User: The target is a MerR family transcriptional regulator from Nocardia, possibly just one domain of it. Its sequence is: MDDDMLFTIGALAERTGLTVKTIRFYSDKGIVPPTAHSPTGYRLYDADAAARLELVRTLRELGIGLSTVARCWRTRPL

The starting binder is a nanobody: QVQLQESGGGLVQAGGSLRLSCAASGNVFSNNEAGWYRQAPGKERELVAGITSDGSTNYADSVKGRFTISRDNAKNTVYLQMNSLKPEDTAVYYCAVGRPLDGTPLLVYLYWGQGTQVTVSS

Predicted structure:
């Protein structure tokens, strides 16, 4: 019923504690791409994308380089 | 609960025009953003045009100047006027509504129609 609910960048920032700027950067690099765009062009993210963002945050806090994180995404899903 | 139905697709020669319509089962367009998206075979679905509840519009660069989105709230319908059509415009076109959940600016439902085929031949 609520499976089509999508997060804005603002929702992800509240959820993760990351800045909007950081989340946008991860989207632009293809690390956590948006699931869709709203009719007016805002980035929207499903629950899987939100979970990826939280995982990226955790991996980065552990000292794992962003290029290494990006390679993992590209060759196999989490 | 929201049901969207597109119509107006078909086969048209390059340079021609089509008008797509998206009728909703309820009064959803007066207070929500609406948009047209398209998906060609083997490509991602892309936003083509959007319209806000207050009537502001936006367009993908590839259709700017050729396509016009409009809304008729009395008929609960959103339109896409497509002029100067090119073979590259061939795709399934989808109507969508973005509806904020319970007035929160953080969560949005996207509701989709079933799509209507547009084929542009030379």
């Amino acid at each position: 019923m609520d499976d089509d609910m999508l997060f804005t960048i603002g929702a992800l920032a509240e959820r993760t504690g990351l800045t909007v700027k950081t989340i946008r950067f991860y989207s632009d690099k293809g690390i956590v791409p948006p699931t869709a765009h709203s009719p007016t062009g805002y980035r929207l993210y499903d629950a899987d994308a939100a979970a990826r963002l939280e995982l990226v945050r955790t991996l980065r806090e552990l000292g794992i380089g962003l290029s290494t994180v990006a390679r993992c995404w590209r060759t196999r899903p989490l | 609960q929201v049901q969207l139905q597109e119509s107006g697709g078909g086969l048209v020669q390059a340079g021609g025009s089509l008008r797509l319509s998206c009728a909703a089962s309820g009064n959803v367009f007066s207070n929500n953003e609406a948009g047209w998206y398209r998906q060609a075979p083997g490509k991602e679905r892309e936003l083509v045009a959007g319209i806000t509840s207050d009537g502001s519009t936006n367009y993908a660069d590839s259709v700017k100047g050729r396509f016009t989105i409009s809304r008729d709230n009395a008929k609960n319908t959103v339109y896409l006027q497509m002029n100067s059509l090119k073979p590259e415009d061939t795709a399934v076109y989808y109507c969508a509504v973005g509806r904020p959940l319970d007035g929160t600016p953080l969560l949005v439902y996207l509701y989709w129609g079933q799509g209507t085929q547009v084929t542009v031949s030379s």

Where is the site?

Expert: It spans the target's N-terminal stretch, roughly D2 to A11, and the strands and connecting loop from A36 to L44. The nanobody's CDR3 runs along the first, while CDR1, CDR2 and framework residues meet the second. Numbering is sequential along each chain, not by an antibody scheme. All structures and binding effects here are computational predictions, with no experimental measurements behind them.

User: The first candidate is A34M/G35T, in CDR1, where both original residues only graze the target's P39. Is it predicted to bind more strongly or more weakly than the starting design?

Expert: Far more weakly, and no reliable binding pose emerges. The larger side chains may crowd the interface or disturb the nanobody's fold, but neither can be blamed individually.

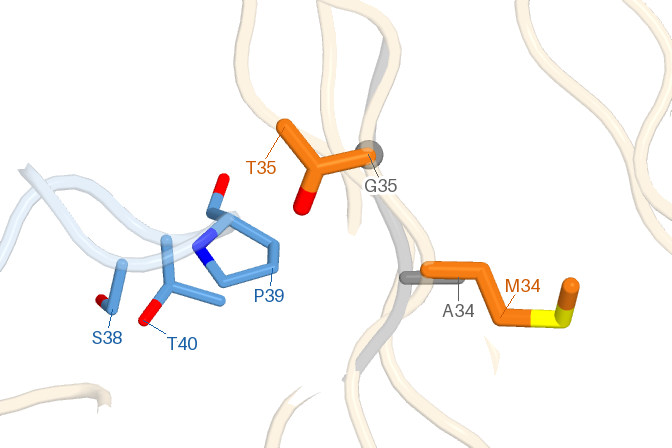
A34M/G35T is laid onto the earlier pose near target S38, P39 and T40, with old side chains gray, new ones orange and target residues blue. Here and below, any dashes link polar atoms that lie close in one sampled model; a bond that most other predictions lack is treated as absent in the text.

User: In CDR3, L110 rests against the target's L6, P39 and L44. Is it true that L110R would leave predicted binding unaffected?

Expert: No, it would drop sharply, leaving no trustworthy pose. Those three residues form a nonpolar patch, probably a poor home for a charge.

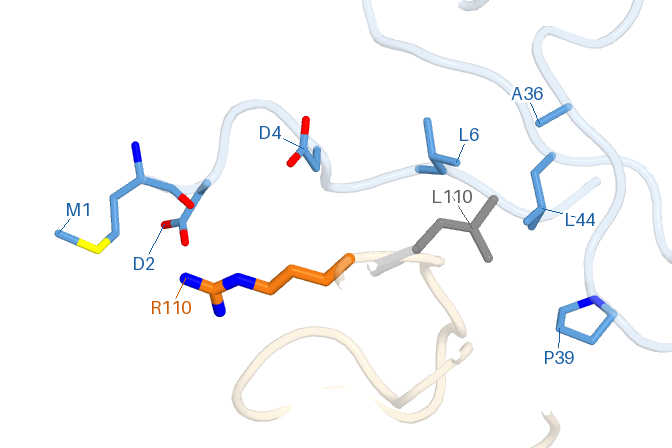
L110R is overlaid on the earlier pose near target L6, P39 and L44.

User: CDR1's E33 lies against the target's P39 and T40 and hydrogen-bonds to T40. Is E33R likely to be harmful?

Expert: Yes, it is predicted to be very harmful, and the binder cannot be placed with confidence. Arginine is longer and donates hydrogen bonds where glutamate accepts them, which may not suit this loop.

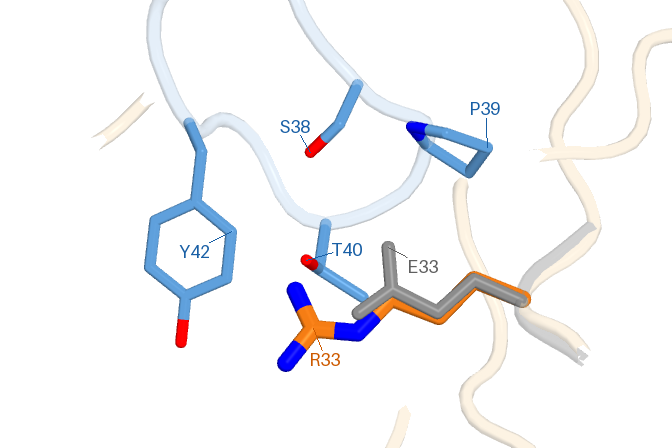
E33R is overlaid on the earlier pose beside target S38, P39, T40 and Y42.

User: In CDR3, L107 touches the target's M5 and F7, while V108 touches its L44 and forms a backbone hydrogen bond with its L6. Is L107M/V108I bad news for binding?

Expert: Neither good nor bad in the predictions, so it is not adopted. M107 keeps both contacts, and I108 keeps the backbone bond while trading L44 for the target's T8. Similar nonpolar side chains seem to serve equally well.

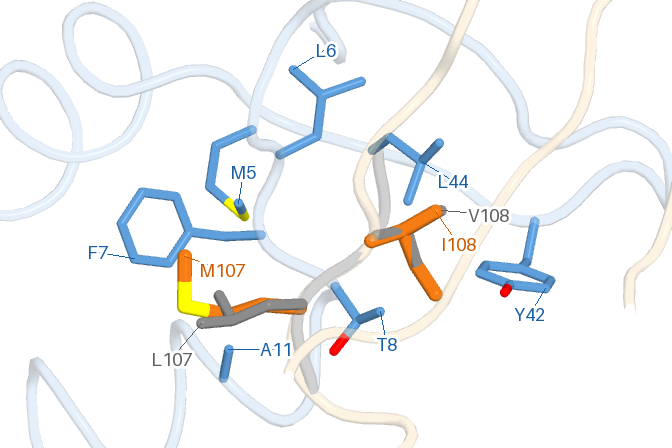
L107M/V108I is shown with target M5, L6, F7, T8 and L44.

User: A34S/L106G changes the alanine that grazes the target's P39, plus a CDR3 leucine that touches the target's G10 and A11 and hydrogen-bonds twice to its T8 through the backbone. Would this candidate lose grip?

Expert: No, its predicted grip tightens, and it becomes the working design. S34 still only grazes P39, and G106 keeps just the backbone-to-backbone bond with T8. However, the binder's E33 gains hydrogen bonds to the target's S38, Y42 and T40 backbone. The binder may settle more snugly against that loop, though the two mutations' shares cannot be separated.

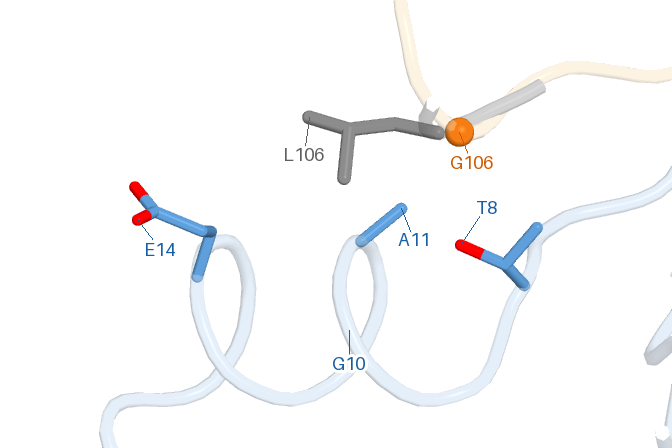
L106G is shown near target T8, G10 and A11.

User: V108 still meets the target's L44 and L6 backbone. Is V108Y a stronger or weaker binder than the working design?

Expert: Neither, it is predicted about on par and is set aside. Tyrosine keeps both contacts and reaches the target's S38 and P39. The binder's G106 gains a hydrogen bond to target T8, but its E33 loses the one to S38, so gains and losses may cancel.

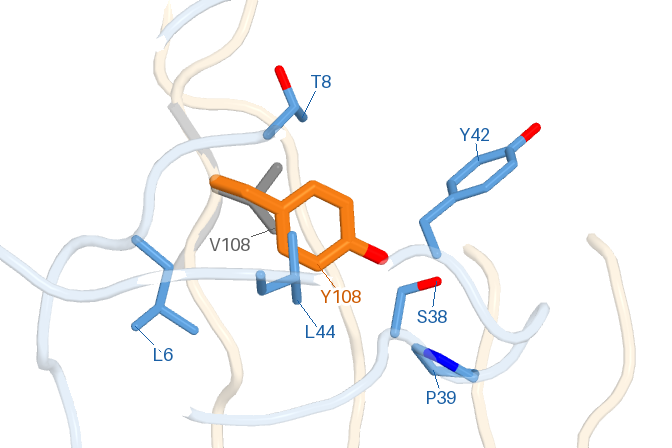
V108Y is shown among target L6, S38, P39 and L44.

User: S34 lightly brushes the target's P39, and L110 sits against its L6 and P39. Would S34L/L110A leave binding unaffected?

Expert: No, predicted binding falls steeply, with no dependable pose. Alanine may leave the nonpolar patch uncovered, leucine may be too bulky at 34, or both.

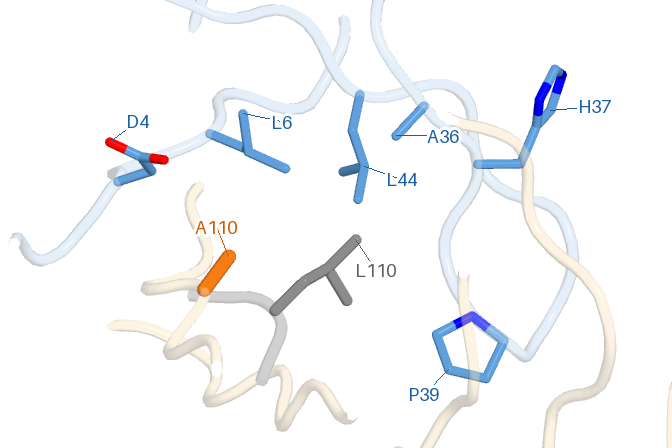
L110A is shown near target L6, P39 and L44.

User: CDR3's Y109 lies against the target's D4 and M5. Is Y109A likely to be harmful?

Expert: No, it is predicted to be neutral, and the working design stands. Alanine hardly reaches either residue, and the binder's L107 loses its contact with M5. The aromatic ring apparently contributes little.

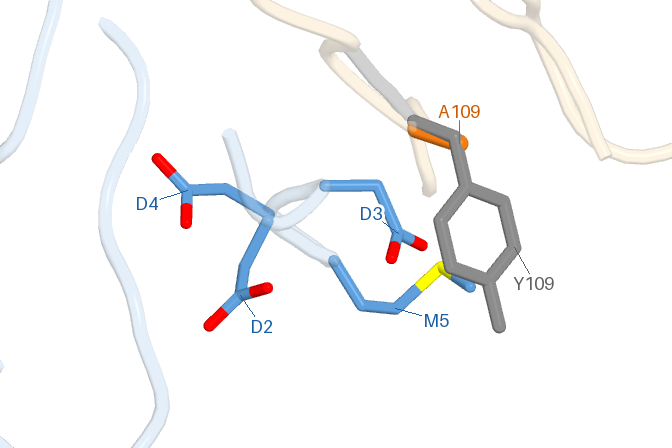
Y109A is shown beside target D2, D3, D4 and M5.

User: What about L110E, replacing the leucine against the target's L6 and P39? Is that bad news?

Expert: Yes, very bad news for predicted binding, and no convincing pose is found. With both charges faring poorly here, the likely problem is the loss of a nonpolar side chain on a nonpolar surface.

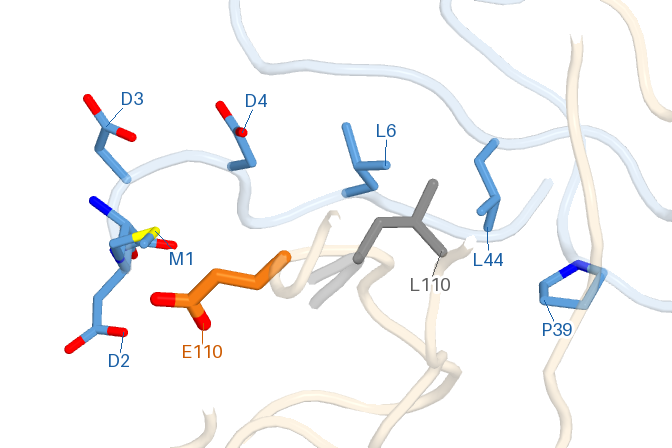
L110E is overlaid on the earlier pose near target D4, L6, P39 and L44.

User: In CDR2, N58 hydrogen-bonds to the backbone of the target's P39 and touches its T40. Would N58Q loosen the grip?

Expert: No, the modelled grip stays about the same, and N58 is retained. Glutamine touches T40 but misses the hydrogen bond, which therefore looks dispensable.

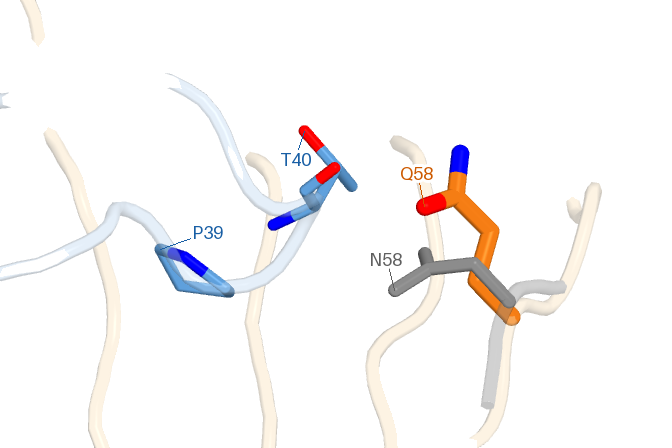
N58Q is shown next to target P39 and T40.

User: Y109K replaces the tyrosine lying on the target's D4 and M5. Stronger or weaker than the working design?

Expert: Stronger, by prediction, and it is carried forward. Lysine only just reaches D4, so direct contacts do not explain the gain. Attraction between its positive charge and the target's acidic D2, D3 and D4 is a plausible cause.

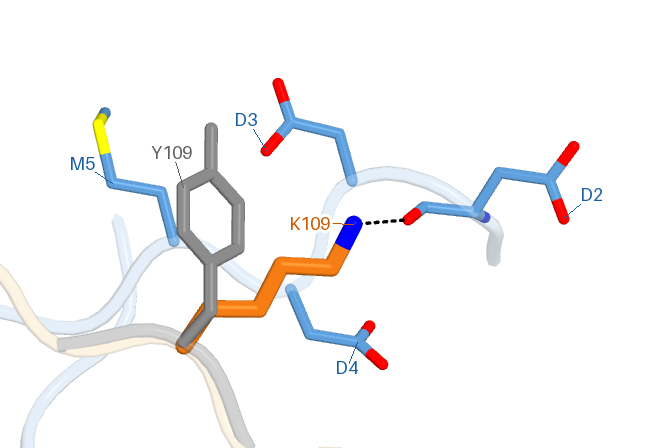
Y109K is shown beside target D2, D3, D4 and M5.

User: CDR3's G98 makes only glancing contact with the target's P39. Is it true that G98L would make no difference?

Expert: No, computed binding rises, and G98L joins the working design. Leucine presses against P39, while the binder's V108 gains packing on target L6 and its L110 meets P39. The new side chain probably fills a gap and completes a nonpolar cluster around the proline.

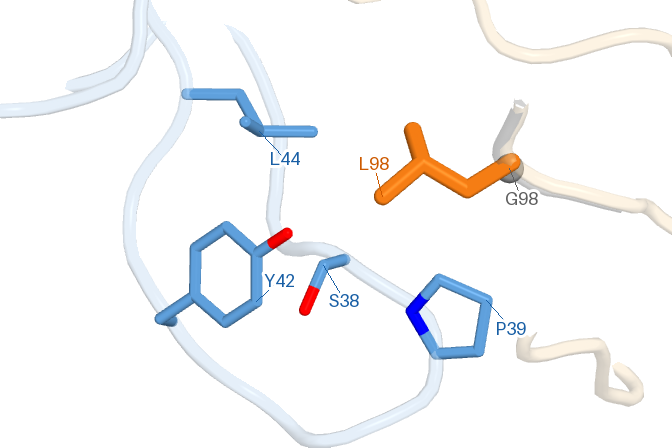
G98L is shown with target S38, P39, Y42 and L44.

User: S56, in CDR2, has no consistent contact with the target. Is S56G likely to hurt?

Expert: No, it is expected to be neutral and is not kept. Glycine makes no lasting contact either, as fits a position outside the interface.

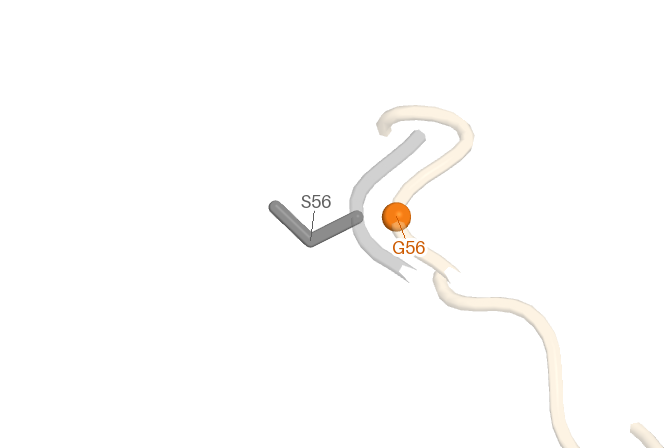
S56G is shown with no target residue close enough to draw.

User: In the current working design, K109 touches the target's D4 and forms a salt bridge with it. Is K109R bad news?

Expert: It is neither good nor bad for predicted binding, so lysine stays. Arginine touches the target's D3 and D4 without that salt bridge. This suggests that a nearby positive charge matters more than one particular pairing.

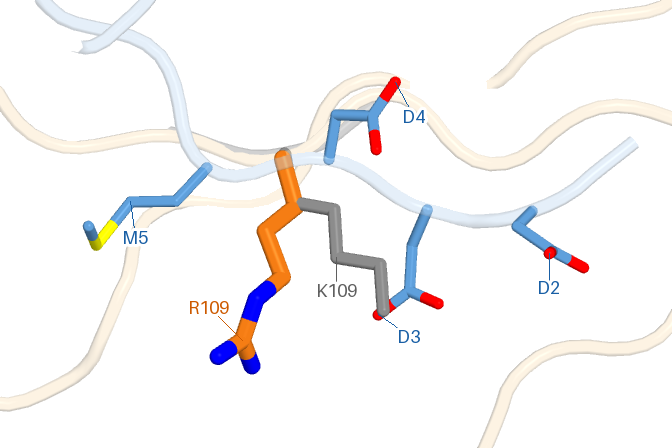
K109R is shown beside target D2, D3, D4 and M5.

User: E33 hydrogen-bonds to the target's S38 and T40 and rests on its P39 and T40. N58 touches T40 and bonds to the P39 backbone. Would E33Y/N58V lose grip?

Expert: Yes, the predicted grip loosens greatly, and the candidate is dropped. Y33 lies against the target's P39, T40 and Y42, and V58 against T40, but the hydrogen bonds from both positions vanish. Since N58Q is tolerated and E33R is not, losing glutamate is the likelier cause, though this pair cannot prove it.

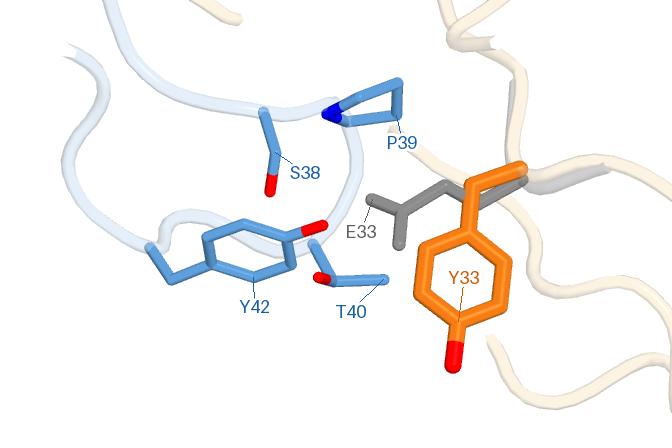
E33Y is shown against target S38, P39, T40 and Y42.

User: N58F alone replaces that same asparagine at the target's P39 and T40. Is it stronger or weaker?

Expert: It is predicted to be about level, so the working design is unchanged. Phenylalanine touches T40 without the hydrogen bond, and the binder's L110 loses contact with P39. Position 58 seems to accept quite different chemistries.

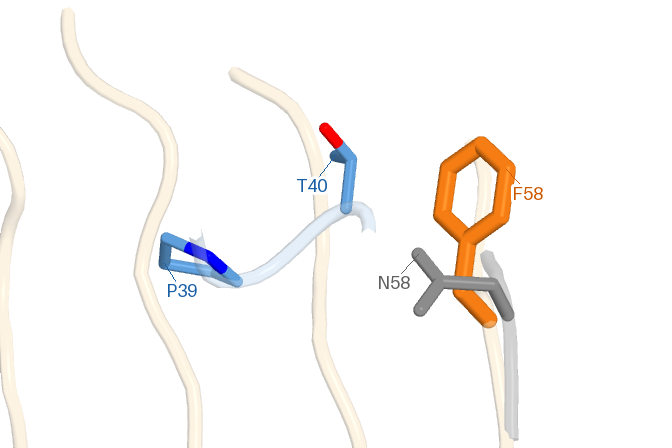
N58F is shown next to target P39 and T40.

User: CDR3's L101 leans on the target's M5. Would L101M leave binding unaffected?

Expert: Yes, essentially, according to the predictions, and leucine remains. Methionine makes the same contact, presumably because it is similarly sized and nonpolar.

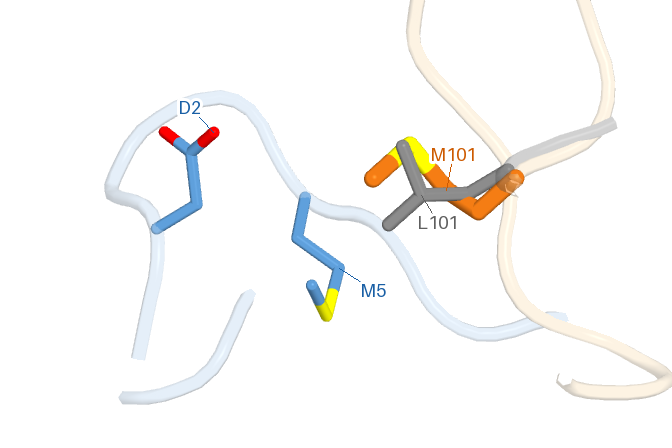
L101M is shown near target D2 and M5.

User: P105, also in CDR3, just skims the target's A11. Is P105V likely to be harmful?

Expert: No, it is predicted neutral and is not taken up. Valine has no persistent target contact, and there was probably little to lose.

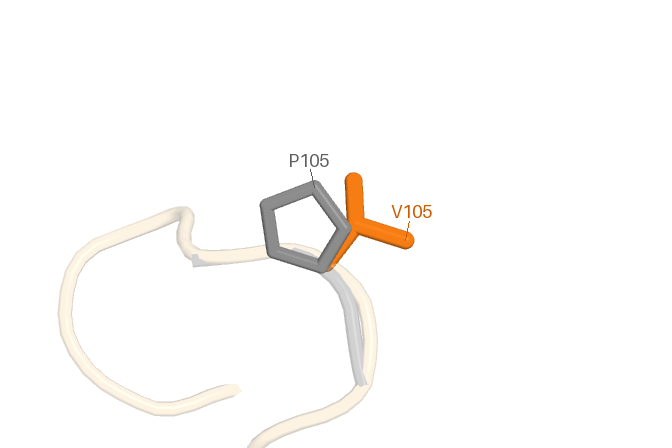
P105V is shown with no target residue near enough to draw.

User: Which design comes out best overall?

Expert: The one carrying A34S/G98L/L106G/Y109K. It is predicted to bind far better than the start, with moderate confidence in its modelled interface. Its sequence is: QVQLQESGGGLVQAGGSLRLSCAASGNVFSNNESGWYRQAPGKERELVAGITSDGSTNYADSVKGRFTISRDNAKNTVYLQMNSLKPEDTAVYYCAVLRPLDGTPGLVKLYWGQGTQVTVSS

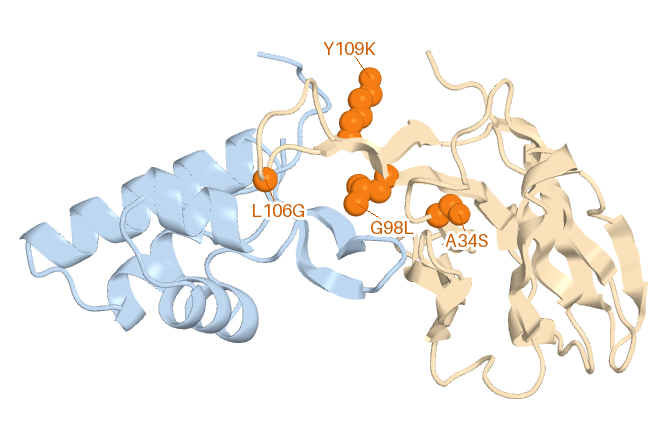
The final complex is shown with the target pale blue, the binder pale orange and the side chains that differ from the start as orange spheres.

User: What does this target want from a binder?

Expert: The predictions favor nonpolar cover for the target's L6, P39 and L44, supplied by the binder's L98, V108 and L110, with framework L47 also on P39. They favor glutamate at binder position 33, hydrogen-bonding to the target's S38 and T40, and lysine or arginine at 109, facing the acidic N-terminus.

CDR3 also pairs its backbone with the target's, G106 with T8 and V108 with L6, while nonpolar side chains at 101 and 107 meet the target's M5. Binder positions 56, 58, 105 and 108 tolerate the substitutions tried.

The predictions argue against a charge at 110 or arginine at 33. Tyrosine at 33, alanine at 110 and larger side chains at 34 or 35 also look risky, although each appears only in a paired mutation. Small residues at 34 and 106 are favored together.